# Substitutions in an antibody Fv against the phosphocarrier protein HPr

A loop histidine, which carries the phosphoryl group in the bacterial phosphotransferase system, is the most distinctive residue of this site on HPr. Beside it lie an arginine and a largely hydrophobic helical surface.

Target sequence: MVEQMVTIKNRAGIHARPAALLVQTASKFKSKIYIEKESDRINGKSIMGIITLGAGYDTNLKLIADGEDEQDALQALVHLFDSKFEED

Starting Fv: VH: EVKLVESGEGLVKPGGSLKLSCAASGFTFSEALMSWVRQTPEKRLDWVAYILIPGGKKYYADTVKGRFTISRDNARNTLYLQMSSLKSEDTAMYYCTRVEVTVEGWYFDVWGTGTTVTVSS VL: DIVMTQSQKFMSTSVGDRVSVTCKASQNIYGFLAWYQQKSGQSPKVVIYSASNRYSGVPDRFTGSGSGTDFTLTISNVQSEDLAEYFCHQFYDDPWTFGGGTKLEIK

Folding the sequences together gives this model.
């Protein structure tokens, strides 16, 4: 199991497209993926889970990957946040 | 059978208030994203507000922000829209809608029958 | 706000014809667009979501195409029951905005 903190840096936050990108990326990996906001943990492969976090600009989240490809999964997910989901 | 039925229609003067209700049945209401959409007399459709589950996060169109409050009672399977400081441009048919959320896209998959709000002097 | 423009407010056609309703977004919305049909006296109903996916029960004569800023709803072999107003709607970013509508008339 690996984990890392990330920050939402795109101005619009986790709206329809970033949520779709997260699920699509997470679903490529066999590892279990969780996203945690404060004490709330959701399934990172669930579109409804991600949307219900209601996470906006400058929110800190914990990414958690647990499985045989956990390092690759974590890196791919961190990259989405670092690249601002290819948005401003 | 999935069903949404709005109520609370009314004729109010500018500056007045009105509360709309939407009774939901045929699906697990507490797990659904819900929204209000209105249609003006000119037939334009305007999204008004939506509310996340369980009900703490709410989003509004700029035209209604600060005047309208969306809320839900998950125990009673009911969506609400509290309207205040009403203006003539708020005159419309108000629809309760369910927001379907998929990786491919979002859309209003269920619409109610609508309830009429008229704001006139 | 993302402005959705349907430049044709009215279109007239005949049964059996092919008609295309256009919609233009003021900025890139990728494929986050839906099409709604509204018959007189009824609530709107979704026919296309994600730009090109037919909603369950929608006849295959309805097709959606486009991405980015330019979108089209095409109705092949138009039937009399297709008499309706058609609205495009973006779900890319709030406020979620609709096009002005295109009323399809059948001769």
């Amino acid at each position: 199991m690996v984990e890392q903190m990330v920050t939402i840096k795109n101005r619009a936050g986790i709206h329809a497209r970033p949520a779709a990108l997260l699920v699509q990326t997470a679903s490529k990996f066999k590892s279990k993926i969780y996203i945690e906001k404060e004490s709330d943990r959701i399934n990172g492969k669930s579109i409804m889970g991600i949307i219900t976090l209601g996470a906006g600009y400058d929110t800190n989240l914990k990414l958690i990957a647990d499985g045989e490809d956990e390092q690759d999964a974590l890196q791919a997910l961190v990259h989405l946040f670092d690249s601002k989901f290819e948005e401003d | 059978e999935v069903k949404l039925v709005e109520s609370g229609e009314g004729l109010v003067k500018p500056g007045g208030s009105l509360k709309l209700s939407c009774a939901a049945s045929g699906f697990t209401f507490s797990e659904a994203l819900m929204s209000w959409v209105r249609q003006t007399p000119e037939k334009r459709l305007d999204w008004v507000a939506y509310i996340l589950i369980p009900g703490g996060k709410k989003y509004y169109a700029d035209t209604v922000k600060g005047r309208f409050t969306i809320s839900r009672d998950n125990a009673r399977n009911t969506l609400y829209l509290q309207m205040s400081s009403l203006k003539s441009e708020d005159t419309a048919m108000y629809y309760c809608t369910r927001v379907e959320v998929t990786v491919e896209g979002w859309y209003f998959d269920v619409w109610g029958t609508g309830t009429t709000v008229t704001v006139s002097s | 706000d993302i402005v959705m423009t349907q430049s044709q407010k009215f279109m007239s056609t005949s049964v059996g014809d092919r008609v295309s309703v256009t919609c233009k977004a003021s900025q890139n919305i990728y494929g986050f667009l839906a099409w709604y049909q509204q018959k007189s006296g009824q609530s709107p109903k979704v026919v296309i979501y994600s730009a090109s996916n037919r909603y369950s029960g929608v006849p295959d004569r309805f097709t959606g195409s486009g991405s980015g800023t330019d979108f089209t709803l095409t109705i092949s072999n138009v039937q009399s029951e297709d008499l309706a107003e058609y609205f495009c709607h973006q779900f890319y970013d709030d406020p979620w905005t609709f096009g002005g509508g295109t009323k399809l008339e059948i001769k």

All structures and outcomes here are computed rather than measured, with each substitution's effect inferred from a predicted complex. Binder residues are labelled VH or VL and numbered sequentially along each chain.

Candidate 1. The substitutions are E to W at VH position 31 and Y to H at VL position 92. VH E31 grazes HPr M48, while VL Y92, in CDR-L3, lies against HPr H15 and R17, with a backbone hydrogen bond to H15 and another hydrogen bond to E87. In the prediction, the pair seems to hurt binding. No reliable pose emerges, so blame cannot be assigned, although histidine may cover less of the site than tyrosine.

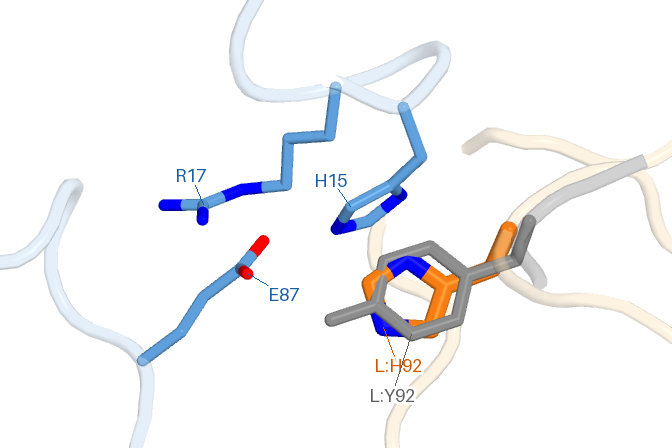
Y to H at VL position 92, with the old side chain gray, the new one orange, and HPr H15, R17 and E87 blue. Each close-up shows one of several predicted models, with close polar atoms joined by dashes; some don't hold up in repeat predictions, and the text doesn't count them.

Candidate 2. I to V at VH position 53 accompanies F to H at VL position 91. The isoleucine rests on HPr T52, and the phenylalanine brushes HPr A16. With these substitutions, the Fv is expected to rank below the running best. Its placement is uncertain, but both changes reduce hydrophobic surface, a possible cause.

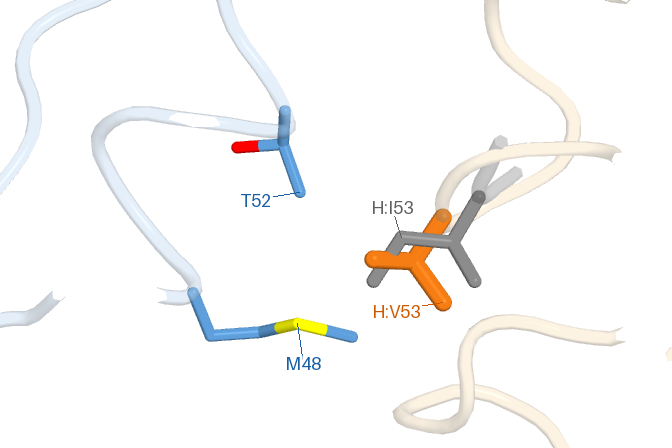
I to V at VH position 53, with HPr M48 and T52.

Candidate 3. E to R at VH position 31 and T to D at VH position 102 replace residues that skim HPr M48 and I47, respectively. The modelled effect is impaired binding. There is no dependable pose, though a new carboxylate beside hydrophobic I47 could be costly.

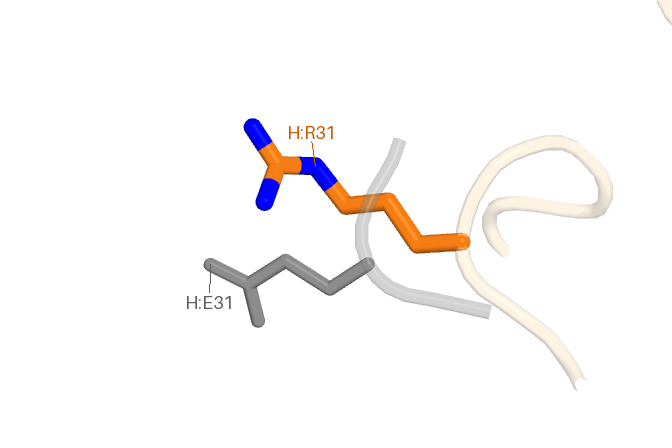
E to R at VH position 31, with no HPr residue near enough to draw.

Candidate 4. K to S at VH position 57 comes with V to M at VH position 101. The lysine contacts HPr G54 near the like-charged HPr K37, and the valine, in CDR-H3, sits against HPr I47 and M48. Compared with the running best, the pair is predicted to reduce affinity. The new contacts are unresolved; flexible methionine may fit this patch less well than compact valine.

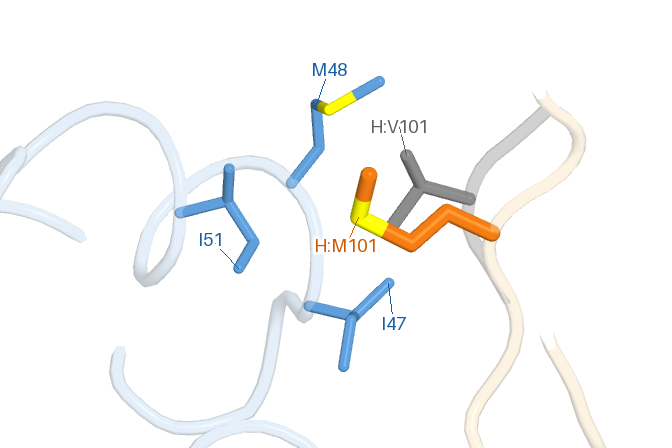
V to M at VH position 101, with HPr I47, M48 and I51.

Candidate 5. The substitutions are L to M at VH position 33 and D to N at VL position 94. The leucine lightly touches HPr M48 and I51, and the aspartate has no consistent partner. The pair seems to help predicted binding and is carried forward. Neither new residue holds a steady contact with HPr, so the contacts do not explain the gain.

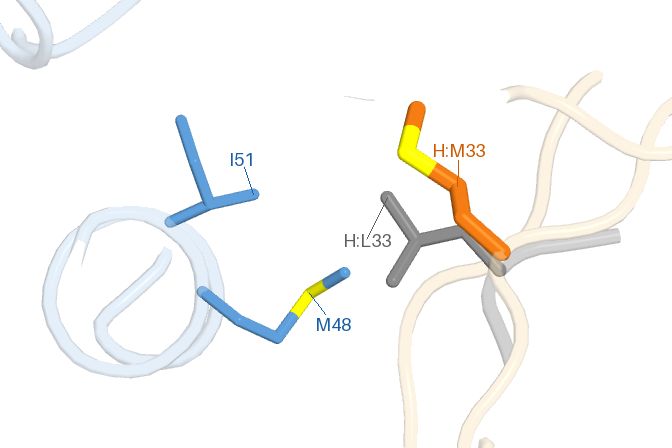
L to M at VH position 33, with HPr M48 and I51.

Candidate 6. K to Y at VH position 57 and Y to W at VL position 92 replace the lysine near HPr K37 and the tyrosine that engages HPr H15, R17 and E87. With both, the Fv is expected to rank far below the running best. It cannot be placed reliably, and either bulky ring could be responsible.

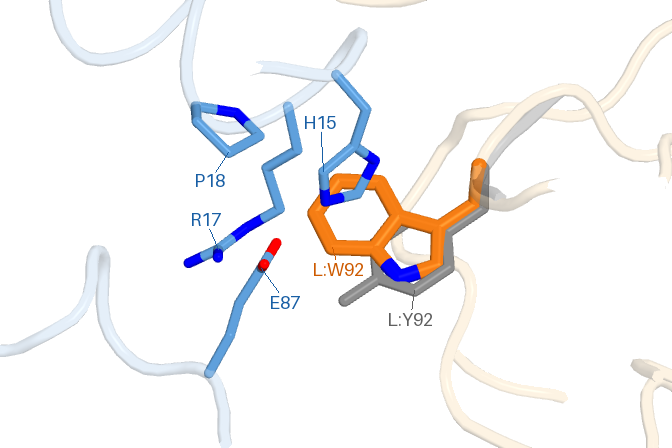
Y to W at VL position 92, laid onto the earlier design's pose, with HPr H15, R17, P18 and E87.

Candidate 7. M to L at VH position 33 accompanies W to F at VL position 96. Neither old residue touches HPr consistently. The computed result is weaker binding. VH L33 now meets HPr M48 and VH L52 gains HPr T52, while VL F96 has no steady partner. Added contacts do not explain a loss; the tryptophan may support the neighbouring loops.

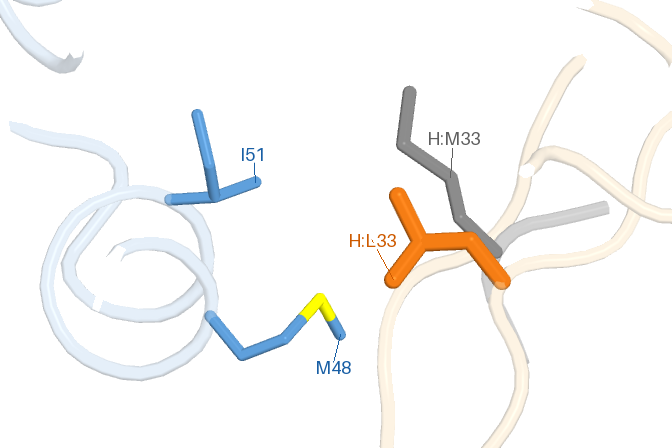
M to L at VH position 33, with HPr M48 and I51.

Candidate 8. L to V at VH position 52 comes with D to S at VL position 93. The leucine, in CDR-H2, lies against HPr I51, and the aspartate grazes HPr A12 and H15. The pair is predicted to enhance affinity and becomes the running best. VH V52 contacts both HPr I51 and T52, whereas VL S93 makes no lasting contact. The shorter branched side chain may sit better against the helix, though removing the charge could also contribute.

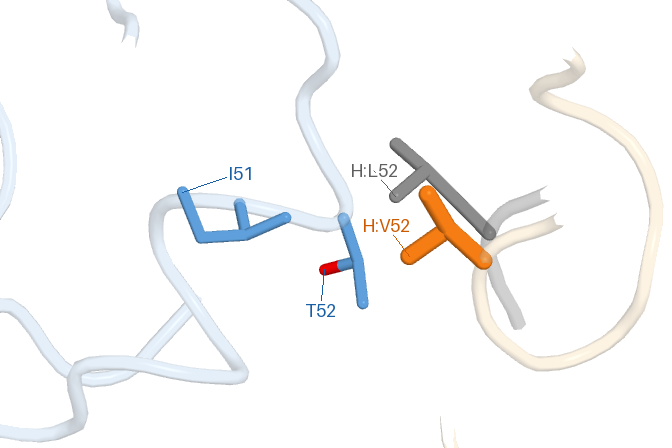
L to V at VH position 52, with HPr I51 and T52.

Candidate 9. P to H at VH position 54 and G to S at VH position 55 replace residues without stable HPr contacts. In the prediction, they seem to hurt binding. VH H54 brushes HPr T52, and VH S55 and K57 hydrogen-bond to the backbone of HPr T52 and G54, respectively, but VH V52 loses HPr I51. Replacing proline and glycine may reshape the loop, trading hydrophobic packing for less valuable polar contacts.

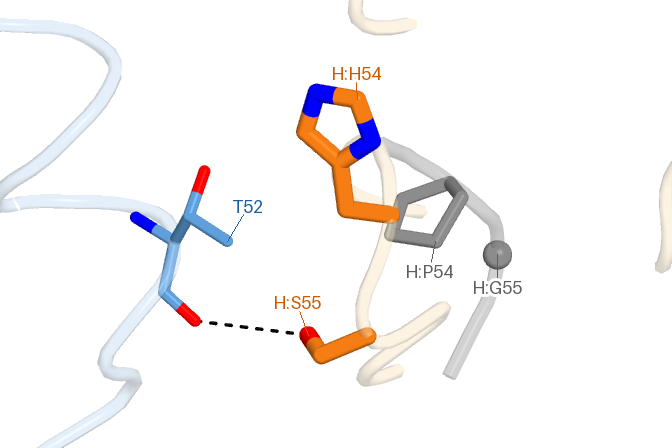
P to H at VH position 54 and G to S at VH position 55, with HPr T52 and the old binder laid onto the new pose.

Candidate 10. The substitutions are V to I at VH position 101 and Y to V at VL position 30. The valine contacts HPr I47 and M48, and the tyrosine, in CDR-L1, rests on HPr R17. With these changes, the Fv is expected to rank far below the running best. No trustworthy pose results. Crowding near I47 and loss of the ring against R17 are both plausible causes.

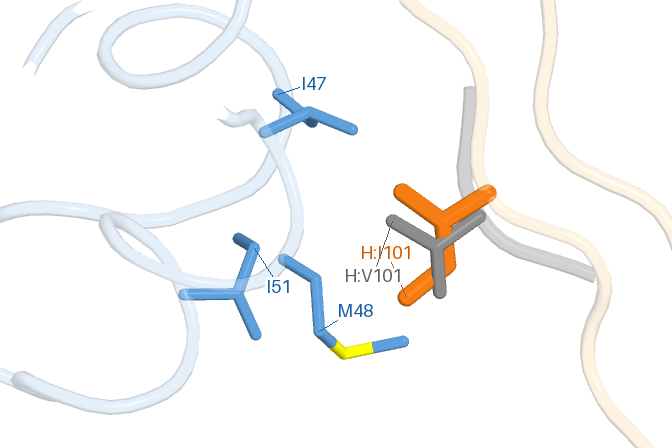
V to I at VH position 101, with HPr I47, M48 and I51.

Candidate 11. K to E at VH position 57 accompanies Y to I at VH position 59. The lysine lies on HPr G54 near HPr K37, and the tyrosine just reaches G54. Modelled binding is greatly impaired, and the pose is unresolved. Glutamate could in principle attract K37, but charge reversal is evidently not enough in this pairing.

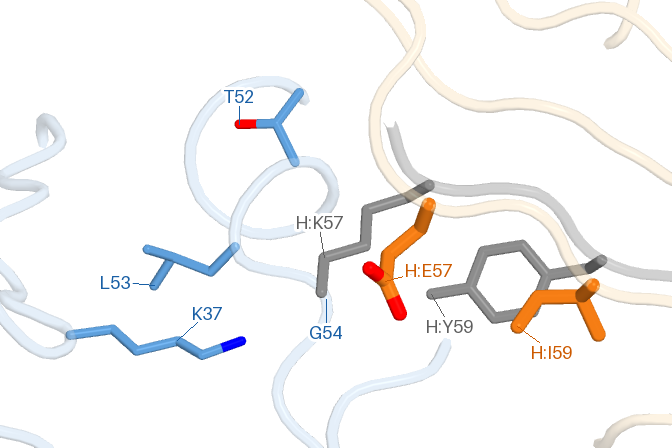
K to E at VH position 57 and Y to I at VH position 59, with HPr K37, T52, L53 and G54.

Candidate 12. I to Y at VH position 53 comes with Y to R at VL position 30. The isoleucine contacts HPr M48 and T52, and the tyrosine contacts HPr R17. Compared with the running best, the pair is predicted to reduce affinity sharply. The new contacts are uncertain, but arginine may repel R17, and tyrosine may be too large for the isoleucine's place.

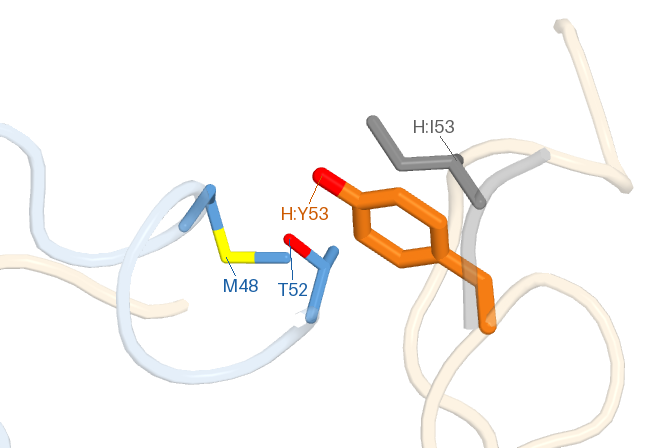
I to Y at VH position 53, with HPr M48 and T52.

Candidate 13. The substitutions are F to Y at VL position 91 and P to L at VL position 95. The phenylalanine skims HPr A16, and the proline has no regular partner. The pair seems to help predicted binding and is carried forward. VL Y91 settles against A16, VL L95 makes no steady contact, and VH I53 loses HPr T52. Closer packing at A16 or a less constrained CDR-L3 may account for the gain.

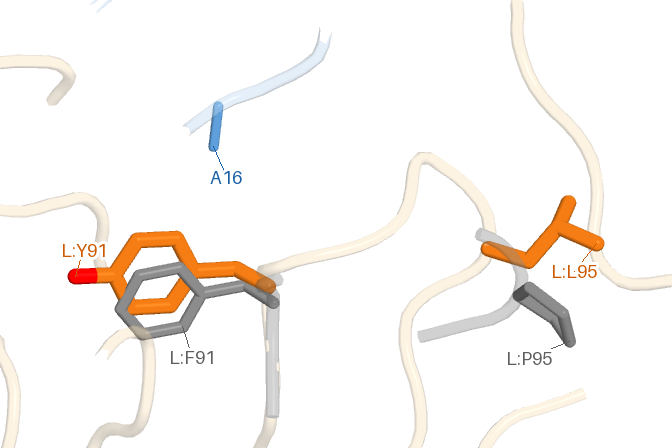
F to Y at VL position 91 and P to L at VL position 95, with HPr A16.

Candidate 14. M to L at VH position 33 accompanies K to L at VH position 57. The methionine grazes HPr M48, and the lysine sits near HPr K37. With both, the Fv is expected to rank above the running best, which it replaces. VH L33 still only grazes M48, VH L57 rests on HPr G54, VH I53 regains HPr T52, and VH V103 picks up HPr A20. Leucine at VH 57 plausibly relieves repulsion while supplying aliphatic packing that serine, tyrosine and glutamate would not, although none is tested alone.

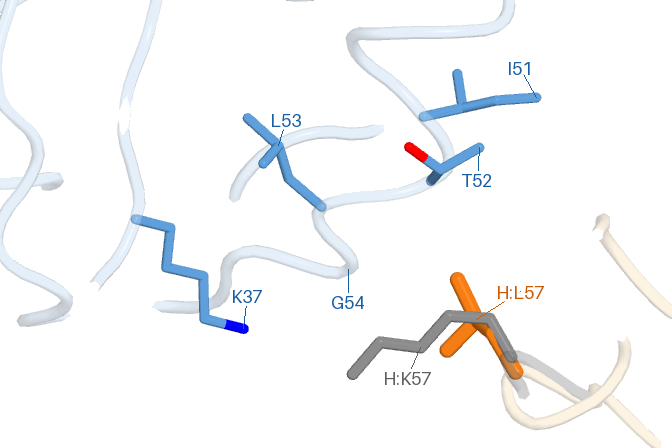
K to L at VH position 57, with HPr K37, I51, T52, L53 and G54.

Candidate 15. Y to W is made at both VL positions 30 and 92. Both tyrosines contact HPr R17, and VL Y92 also engages HPr H15 and E87. Modelled binding hardly moves, and the running best stays. The tryptophans keep the packing and the backbone hydrogen bond to H15, but the bond to E87 disappears. That bond may be dispensable or offset by the larger rings. The tolerance also points tentatively to VH Y57 as the liability in candidate 6.

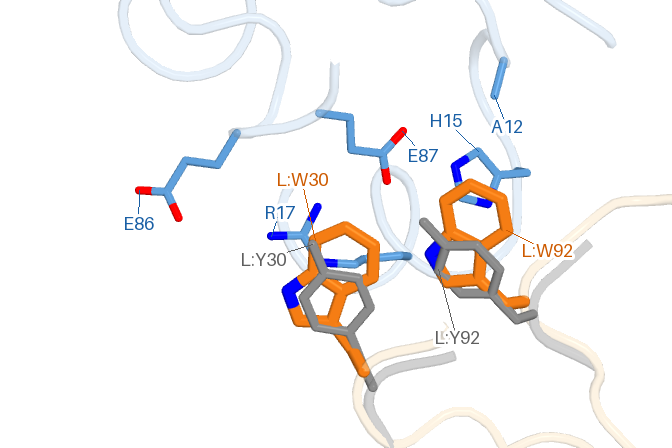
Y to W at VL positions 30 and 92, with HPr A12, H15, R17, E86 and E87.

Candidate 16. T to W at VH position 102 comes with N to T at VL position 94. The threonine brushes HPr I47, and the asparagine brushes HPr I14 and H15. Compared with the running best, the pair is predicted to reduce affinity greatly. VH W102 finds no stable partner, VL T94 grazes H15, and VH I53 loses HPr T52. The large ring may disturb CDR-H3, though these contacts hardly explain so large a drop.

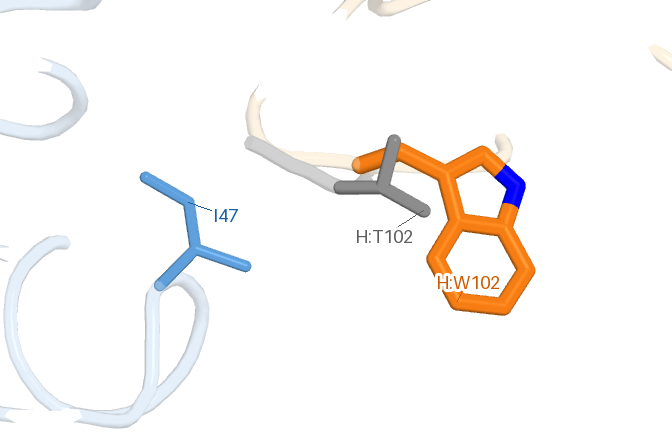
T to W at VH position 102, with HPr I47.

The best design overall is candidate 14, predicted to bind far better than the start. It carries L to V at VH 52, K to L at VH 57, F to Y at VL 91, D to S at VL 93, D to N at VL 94 and P to L at VL 95. VH 33 has returned to leucine, and the interface is modelled with confidence.

Final Fv: VH: EVKLVESGEGLVKPGGSLKLSCAASGFTFSEALMSWVRQTPEKRLDWVAYIVIPGGLKYYADTVKGRFTISRDNARNTLYLQMSSLKSEDTAMYYCTRVEVTVEGWYFDVWGTGTTVTVSS VL: DIVMTQSQKFMSTSVGDRVSVTCKASQNIYGFLAWYQQKSGQSPKVVIYSASNRYSGVPDRFTGSGSGTDFTLTISNVQSEDLAEYFCHQYYSNLWTFGGGTKLEIK

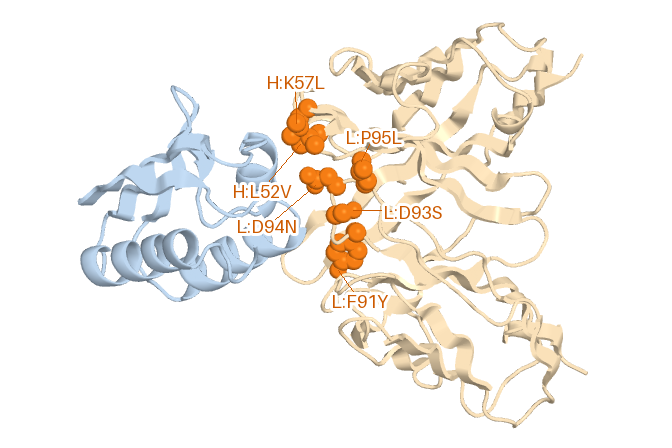
The final complex, with HPr pale blue, the Fv pale orange and side chains that differ from the start as orange spheres.

The predictions favor aromatic residues around HPr H15, A16 and R17. VL Y30, F32 and Y92 all contact R17, and Y92 also hydrogen-bonds to H15 and E87; tryptophans at VL 30 and 92 together are tolerated. Across HPr I47, M48, I51, T52 and G54, they favor branched aliphatic side chains: VH V52, I53, L57 and V101. Two positions that are never varied complete the interface, VH V103 against HPr A20, V23 and Q24, and VH W106 bridging HPr A16 and I51.

Because every substitution is paired, the cautions are inferences. The predictions disfavor non-aromatic residues at VL 30, enlargement of VH 101 or 102, departures from isoleucine at VH 53, and replacement of the proline and glycine at VH 54 and 55. Near HPr K37, they favor a neutral aliphatic side chain over either charge.